The starting design was a nanobody directed at a ComF family protein from Rikenellaceae, and the target sequence may cover just one domain of that protein.

Target: MSILSDIIADVRSLVVPRSCPICGGPMPRGQTVVCTACEATAPLTMLWEERANAMHERFWGLLPVEEASALLWYVEGSPWRDAVHRFKYAGRWLSAYDLGRWYGALLRESGAYADVDVIIPVPLHWRRRLWRGYNQAEYLAEGMAREMGLEVDRHSLCRHRYNASQTSQSHADRWDNVEGIFRVRNGKALENKHILLVDDVFTTGATIMSLGETILRAVPSARLSVAVLATTRRSLRLEP

Starting nanobody: EVQLVESGGGLVQAGGSLRLSCVASGITIEGSYMAWYRQPPGNERDWVATIWRDRTFYADSVKGRFTVSRDNAKNTLYLQMNSLEPEDTATYYCWDLFARIWGQGTLVTVSS

Folding the sequences together gives this model.
């Protein structure tokens, strides 16, 4: 088993040149995620350097969140925007994992996430899982967990299955769909844990707020932090 | 029965101070996630301040003038409002996340 898969991986590395998933250019030796030029120009939010940052503020009055951060600004017209959308370019699951390692190292170095106990990727809707065959948040979380020295919990939270044929596109699909979507399957595993919730994109925050409220209602002793791959300045109300 | 009852509202002149109280019954507020909101006449309800464990957060419009606190022995949440302005005129509500309840509100009117 492992010998055959190792041989296949070795052959592929010999005949498929690595290219930067952001710009398509050559990958210099020693670079694992992106080329040097893209690393230097990455639209990093730097939110992890301040506890009461603009993303954390989005939860004030709504959800008790210890820390909140995003790795990247989602910049219109940027190669980074396209790459975040298309983790399908050469080694897409590897790219999400490698971005996770980068992100996890940054969060570890910041020190603010040192007391996190477990990483939980936001559960993907079952319909999307069947279509994609994977959850980007899961790969991102695995990369982060490796660098932060944490475990990834895929079992304690889930999304409900909706029978859309019964209700179709009712008015309940607005905010009511977000509320009540999630369920805690194993609350005991989460008792007294500081949970880092990981997702790919932060927009309104409704998904995180719904999930976080569900967790805290079921497990009041839990603590929550949030880390996402990308957000926009508009989503954080830094622009009109 | 779980209840939040606000009090301490009234008429105050601009530049004055007022302290609102929110007495909780049927729940313990120690360590809870609690907030003050306000609804100006003819407007939507706006967030004012939050207290959670040892952390407090304030809307920009009240930062430096308002202080949220609680007395666990009295099971009471407070909002100390200083340097009041006419724009602070509103009905003030307290809210508890875990109980998912609002108080009935207390009216604050700031005259010029």
């Amino acid at each position: 088993m492992s010998i055959l898969s190792d041989i296949i991986a070795d052959v592929r590395s010999l005949v498929v040149p690595r290219s930067c998933p952001i710009c398509g250019g050559p990958m210099p030796r020693g670079q694992t995620v992106v080329c040097t030029a893209c690393e230097a120009t990455a639209p990093l939010t730097m939110l992890w350097e301040e506890r009461a940052n603009a993303m954390h503020e989005r939860f004030w009055g709504l959800l008790p969140v210890e820390e909140a951060s995003a790795l990247l600004w989602y910049v219109e017209g940027s190669p980074w925007r396209d790459a975040v959308h298309r983790f399908k370019y050469a080694g897409r699951w590897l790219s999400a994992y490698d971005l996770g390692r980068w992100y996890g190292a940054l969060l570890r170095e910041s020190g603010a996430y040192a007391d996190v106990d477990v990483i939980i990727p936001v559960p993907l809707h079952w319909r999307r899982r069947l279509w994609r065959g994977y959850n980007q948040a899961e790969y991102l979380a695995e990369g982060m967990a490796r660098e932060m020295g944490l475990e990834v919990d895929r079992h304690s939270l889930c999304r409900h299955r909706y029978n859309a044929s019964q209700t179709s596109q009712s008015h309940a699909d607005r905010w009511d769909n977000v509320e009540g979507i999630f369920r805690v399957r194993n609350g005991k595993a989460l008792e007294n844990k500081h949970i880092l919730l990981v997702d790919d994109v932060f927009t309104t925050g409704a998904t995180i707020m719904s999930l976080g409220e569900t967790i805290l209602r079921a497990v009041p002793s839990a603590r929550l932090s949030v880390a996402v791959l990308a957000t926009t300045r508009r989503s954080l109300r830094l622009e009109p | 029965e779980v209840q939040l009852v606000e009090s301490g509202g009234g008429l105050v002149q601009a530049g004055g101070s007022l302290r609102l109280s929110c007495v909780a019954s049927g729940i313990t507020i120690e360590g809870s996630y609690m907030a003050w909101y306000r609804q100006p006449p003819g407007n939507e309800r706006d967030w004012v301040a939050t207290i959670w464990r040892d952390r407090t957060f304030y809307a920009d419009s009240v930062k430096g003038r308002f202080t949220v606190s609680r007395d666990n022995a009295k099971n009471t949440l407070y909002l100390q409002m200083n340097s009041l302005e006419p724009e602070d005129t509103a009905t003030y509500y307290c809210w508890d996340l875990f109980a998912r309840i609002w108080g009935q509100g207390t009216l604050v009117t700031v005259s010029s």

Numbering runs sequentially along each chain, without an antibody scheme. All structures and rankings here are computed predictions, and none was checked by experiment.

The nanobody sat over a largely hydrophobic target loop running from G61 to E66. Binder residues Y33 and W52 lay against the loop, while Y37 and T50 hydrogen-bonded to the backbone of target G61. Binder W47 and F57 met the preceding helix around target W60. At the edges, binder R53 paired with target E66, and binder R100 with target E213.

## Mutant 1: W52F

The first edit, W52F, replaced a CDR2 tryptophan that rested on target P64, V65 and E66. The mutant ranked far lower than the starting design, and no reliable pose emerged. Phenylalanine is also aromatic, but its smaller ring probably covered too little of this stretch.

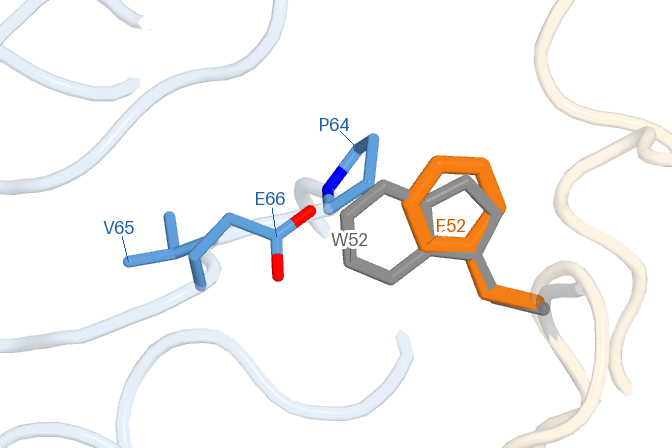
W52F laid onto the earlier pose beside target P64, V65 and E66, with the old side chain gray, the new one orange and target residues blue. Each close-up shows one of several predicted models, with close polar atoms joined by dashes; the discussion ignores those that don't recur across predictions.

## Mutant 2: R55K and F57Y

R55K changed a CDR2 arginine that hydrogen-bonded to the backbone of target E66, close to the like charge of target R51. F57Y added a hydroxyl to the ring lying against target H56 and W60. Conservative as both edits were, the pair ranked far lower. The binder could not be placed with confidence, and either edit might have been responsible.

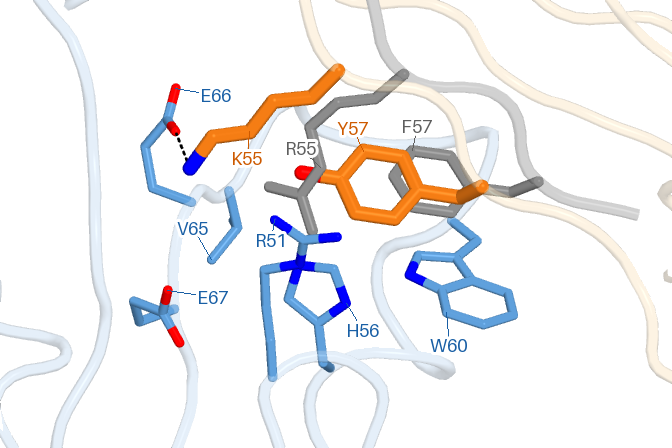
R55K and F57Y with target R51, H56, W60 and E66.

## Mutant 3: R55K

R55K was next made alone, replacing the arginine that reached the backbone of target E66. This too fell far below the running best, still the starting design, and gave no dependable pose. The lysine edit was therefore damaging by itself, leaving the effect of F57Y unknown. Since the charge was preserved, arginine's reach and flat, hydrogen-bonding guanidinium group may have been what mattered.

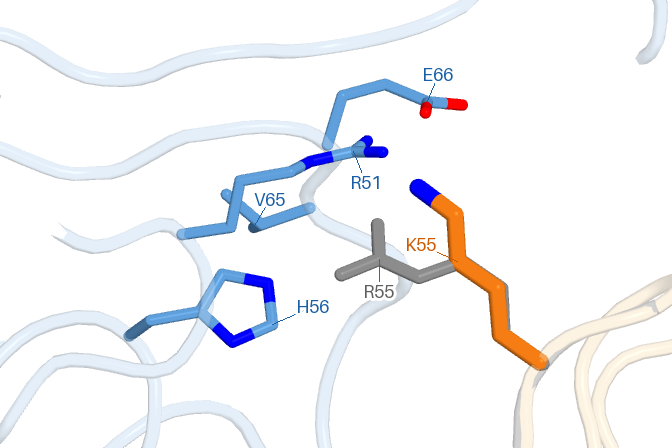
R55K laid onto the earlier pose near target R51, H56, V65 and E66.

## Mutant 4: Y33F and R53G

Y33F removed the hydroxyl from a CDR1 tyrosine that hydrogen-bonded to the backbone of target F59, G61 and L62 and lay along G61 to P64. R53G removed a side chain that formed a salt bridge with target E66 but pressed against the positive target R223. The mutant ranked far higher and became the running best.

F33 kept the packing without the hydrogen bonds, and G53 made no lasting contact. Binder T50 now leaned on target W60 and bonded to its backbone, while binder R55 traded its backbone bond to E66 for a salt bridge. A better fit around the ring or relief of charge repulsion could have helped; this mutant could not separate them.

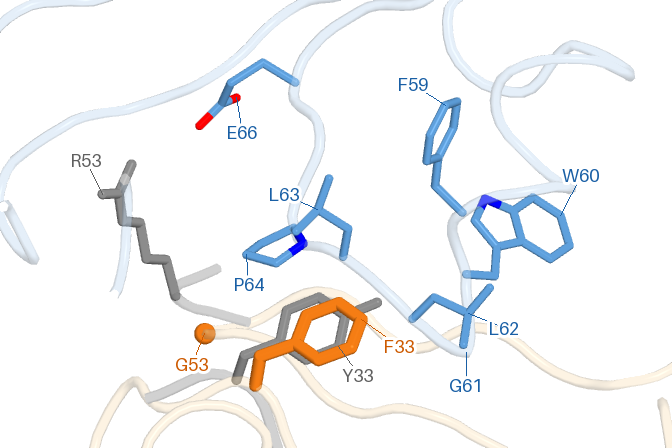
Y33F and R53G with target F59 through P64 and E66.

## Mutant 5: R55F and Y58Q

R55F replaced the arginine now paired with target E66, and Y58Q replaced a tyrosine that only grazed target W60. The ranking dropped far below the running best, with no trustworthy pose. Phenylalanine can form no salt bridge, and the result fitted a need for arginine at 55, though Y58Q may have contributed.

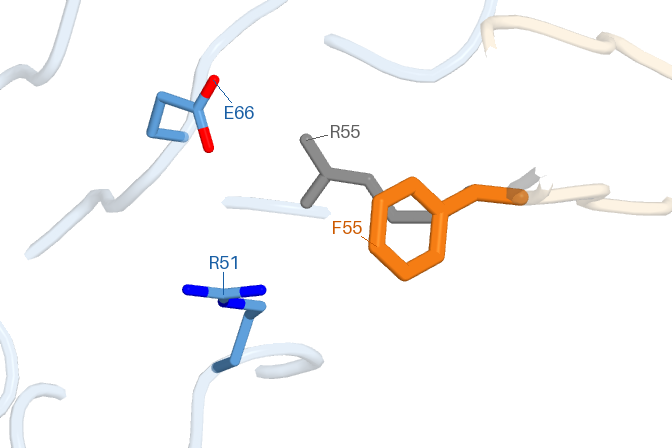
R55F laid onto the earlier pose near target R51 and E66.

## Mutant 6: T50S and W52N

T50S took the methyl group from the threonine against target W60, and W52N replaced the indole covering target P64 to E66. Together they ranked far lower, and the prediction settled on no clear placement. Both edits removed nonpolar surface, a plausible cause that could not be assigned to either alone.

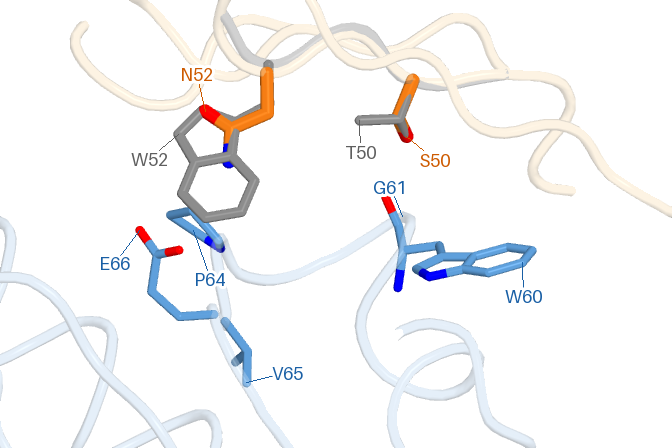
T50S and W52N laid onto the earlier pose with target W60, G61 and P64 to E66.

## Mutant 7: G53R and L97G

G53R restored arginine where glycine had made no stable contact, and L97G removed a CDR3 side chain that touched target P64. This mutant ranked higher and took over as the running best.

R53 regained its salt bridge with target E66, still near target R223, while binder R55 lost its own. G97 had no persistent contact, but neighbouring binder F98 now rested on P64. The gain may have come from the restored ion pair, a rearranged CDR3, or both.

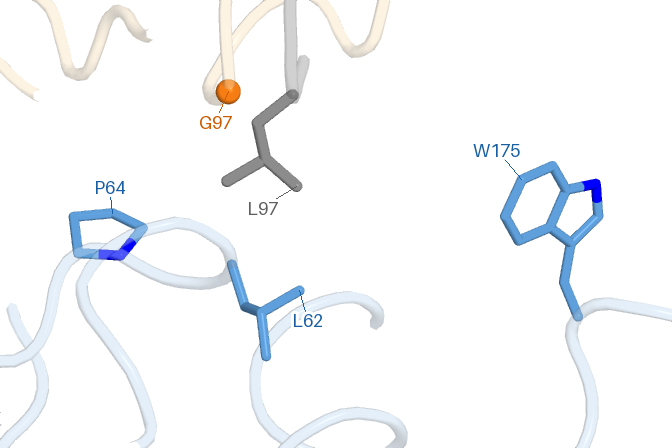
L97G with target L62, P64 and W175.

## Mutant 8: F33Y

F33Y returned the hydroxyl to a ring that now lay along target W60 to P64. The result ranked far lower.

Y33 hydrogen-bonded to the backbone of target F59 and G61 but no longer packed against W60 or L62. Binder T50 also left W60 and bonded to G61 instead. The hydroxyl apparently imposed a poorer fit that its hydrogen bonds did not repay. This single edit suggested that Y33F had driven much of the gain in mutant 4.

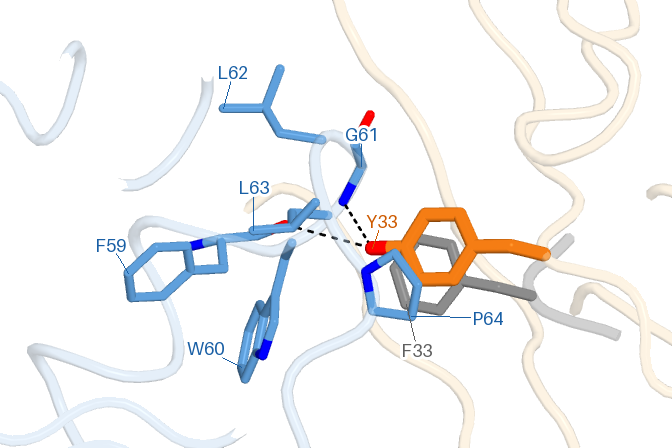
F33Y with target F59 through P64.

## Mutant 9: F57D

F57D put a carboxylate in place of the ring against target H56 and W60. The mutant ranked far below the running best and had no credible pose. Aspartate offers little surface to those rings, and its charge may also have been unwelcome near target E57.

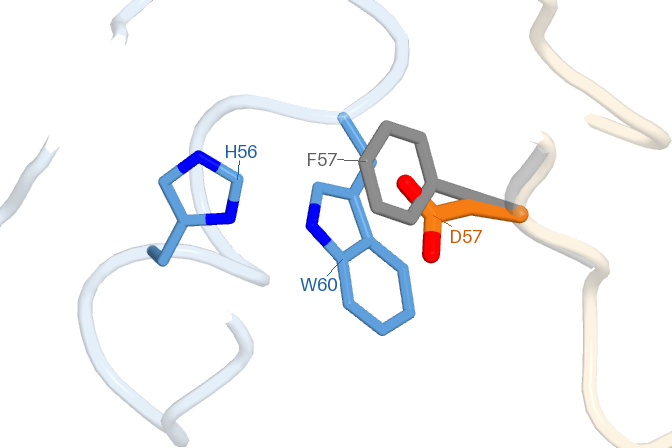
F57D laid onto the earlier pose beside target H56 and W60.

## Mutant 10: F33L and F57P

F33L replaced the ring along target W60 to P64, and F57P replaced the one against target H56 and W60. A far lower ranking followed, with the binder's position left uncertain. Lost aromatic surface was a likely cause, and proline could also have distorted the CDR2 backbone, but the edits were not separated.

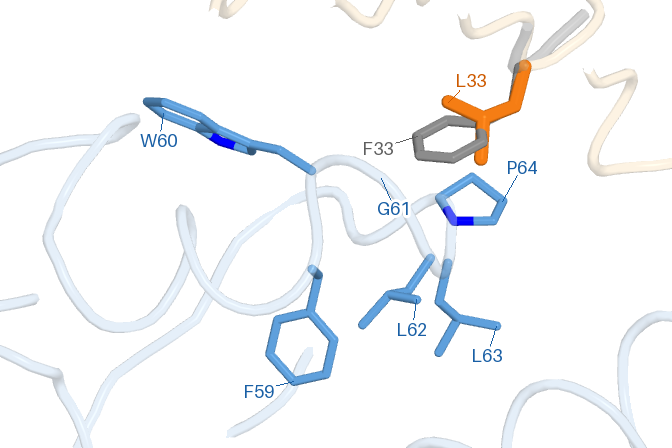
F33L laid onto the earlier pose with target F59 through P64.

## Mutant 11: T50N

T50N exchanged the threonine that touched target W60 and bonded to its backbone for a longer, more polar residue. It ranked far lower.

N50 bonded to the backbone of target G61 instead, and the pose shifted. Binder Y37 and W47 lost contacts with G61, and binder W52 left target V65 and met L216. Binder R53 reached the backbone of target P220, while binder R55 approached the like charge of target R223. Threonine's compact, branched shape probably helped seat the binder.

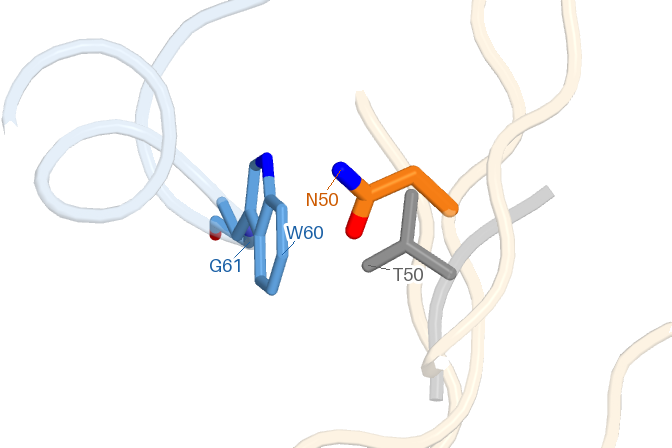
T50N with target W60 and G61.

## Mutant 12: W52N and F57M

W52N removed the indole spanning target P64 to E66, and F57M put a flexible chain in place of the ring on target H56 and W60. The combination ranked far beneath the running best.

N52 touched only P64, and M57 only W60. Binder T50 again slipped from target W60 to G61, and binder R100 lost packing against target E213. Thinner coverage at both edited positions probably contributed, in unknown proportions.

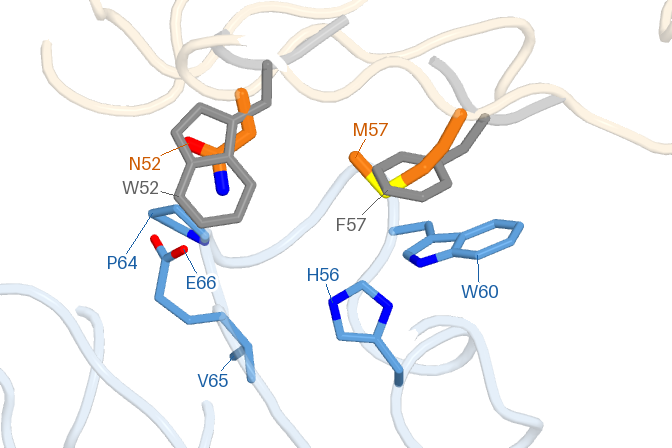
W52N and F57M with target H56, W60 and P64 to E66.

## Mutant 13: W52I

W52I put a branched aliphatic side chain in place of the tryptophan over target P64 to E66. Its ranking was far lower, and no convincing pose was found. With the phenylalanine and asparagine results, this suggested that the site needed the indole's breadth as well as its hydrophobicity.

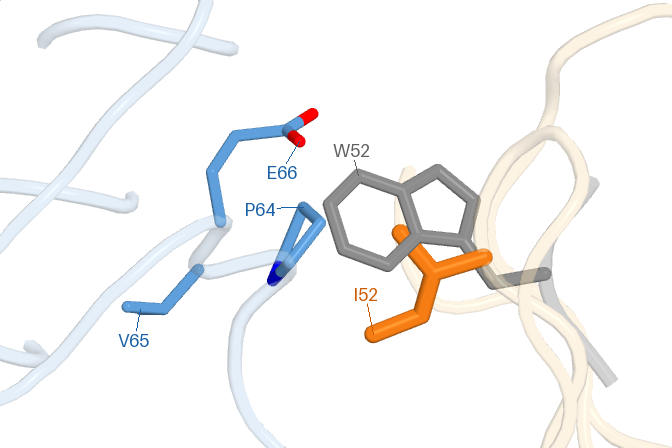
W52I laid onto the earlier pose beside target P64, V65 and E66.

## Mutant 14: G97F

G97F added a ring where the CDR3 glycine had no regular contact with the target. The mutant ranked higher and became the running best.

F97 packed against target L63 and P64 in the loop and E213 and L216 in the adjacent helix, while binder F98 gained a contact with target P220. The ring probably filled a space between loop and helix, reaching further than the original leucine had.

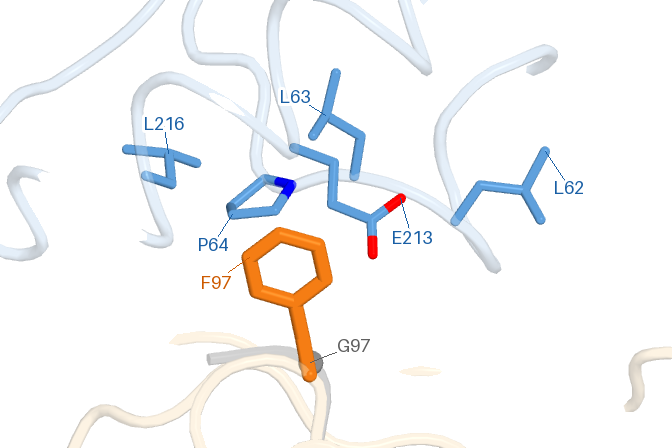
G97F with target L62, L63, P64, E213 and L216.

## The final design

Mutant 14 was the best overall, ranking far higher than the start with a confidently predicted interface. Its net edits were Y33F and L97F, since position 53 had returned to arginine.

Final nanobody: EVQLVESGGGLVQAGGSLRLSCVASGITIEGSFMAWYRQPPGNERDWVATIWRDRTFYADSVKGRFTVSRDNAKNTLYLQMNSLEPEDTATYYCWDFFARIWGQGTLVTVSS

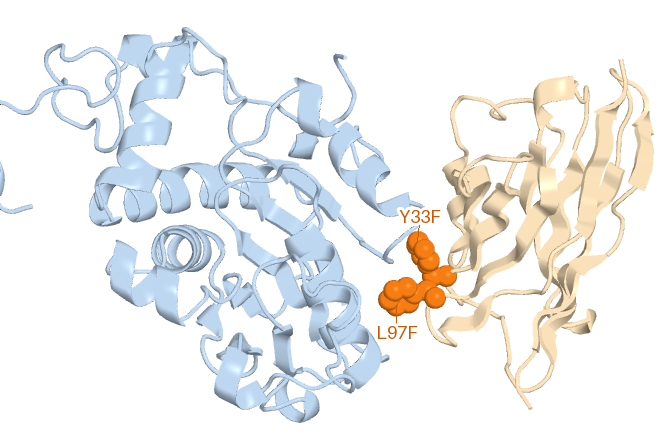
The whole final complex, with the target pale blue, the binder pale orange and side chains that differ from the start as orange spheres.

## What the target wants

The predictions favored broad aromatic coverage of target W60 to E66. On the binder, that meant phenylalanine at 33, tryptophan at 52 over the loop, phenylalanine at 57 against the helix, and phenylalanine at 97 bridging to target L216. They also favored threonine at 50, whose contact with target W60 was present in every mutant that ranked higher.

At the rim, the predictions favored arginine at binder 55, near target E66. Arginine at 53 also paired with E66, though it was absent from one improved design. Binder Y37, W47, W95, F98 and R100 contributed contacts but were never edited.

The predictions argued against a hydroxyl on the ring at 33, smaller side chains at 52, asparagine at 50, lysine at 55 and aspartate at 57. At the center of this site, they favored close nonpolar packing over extra hydrogen bonds.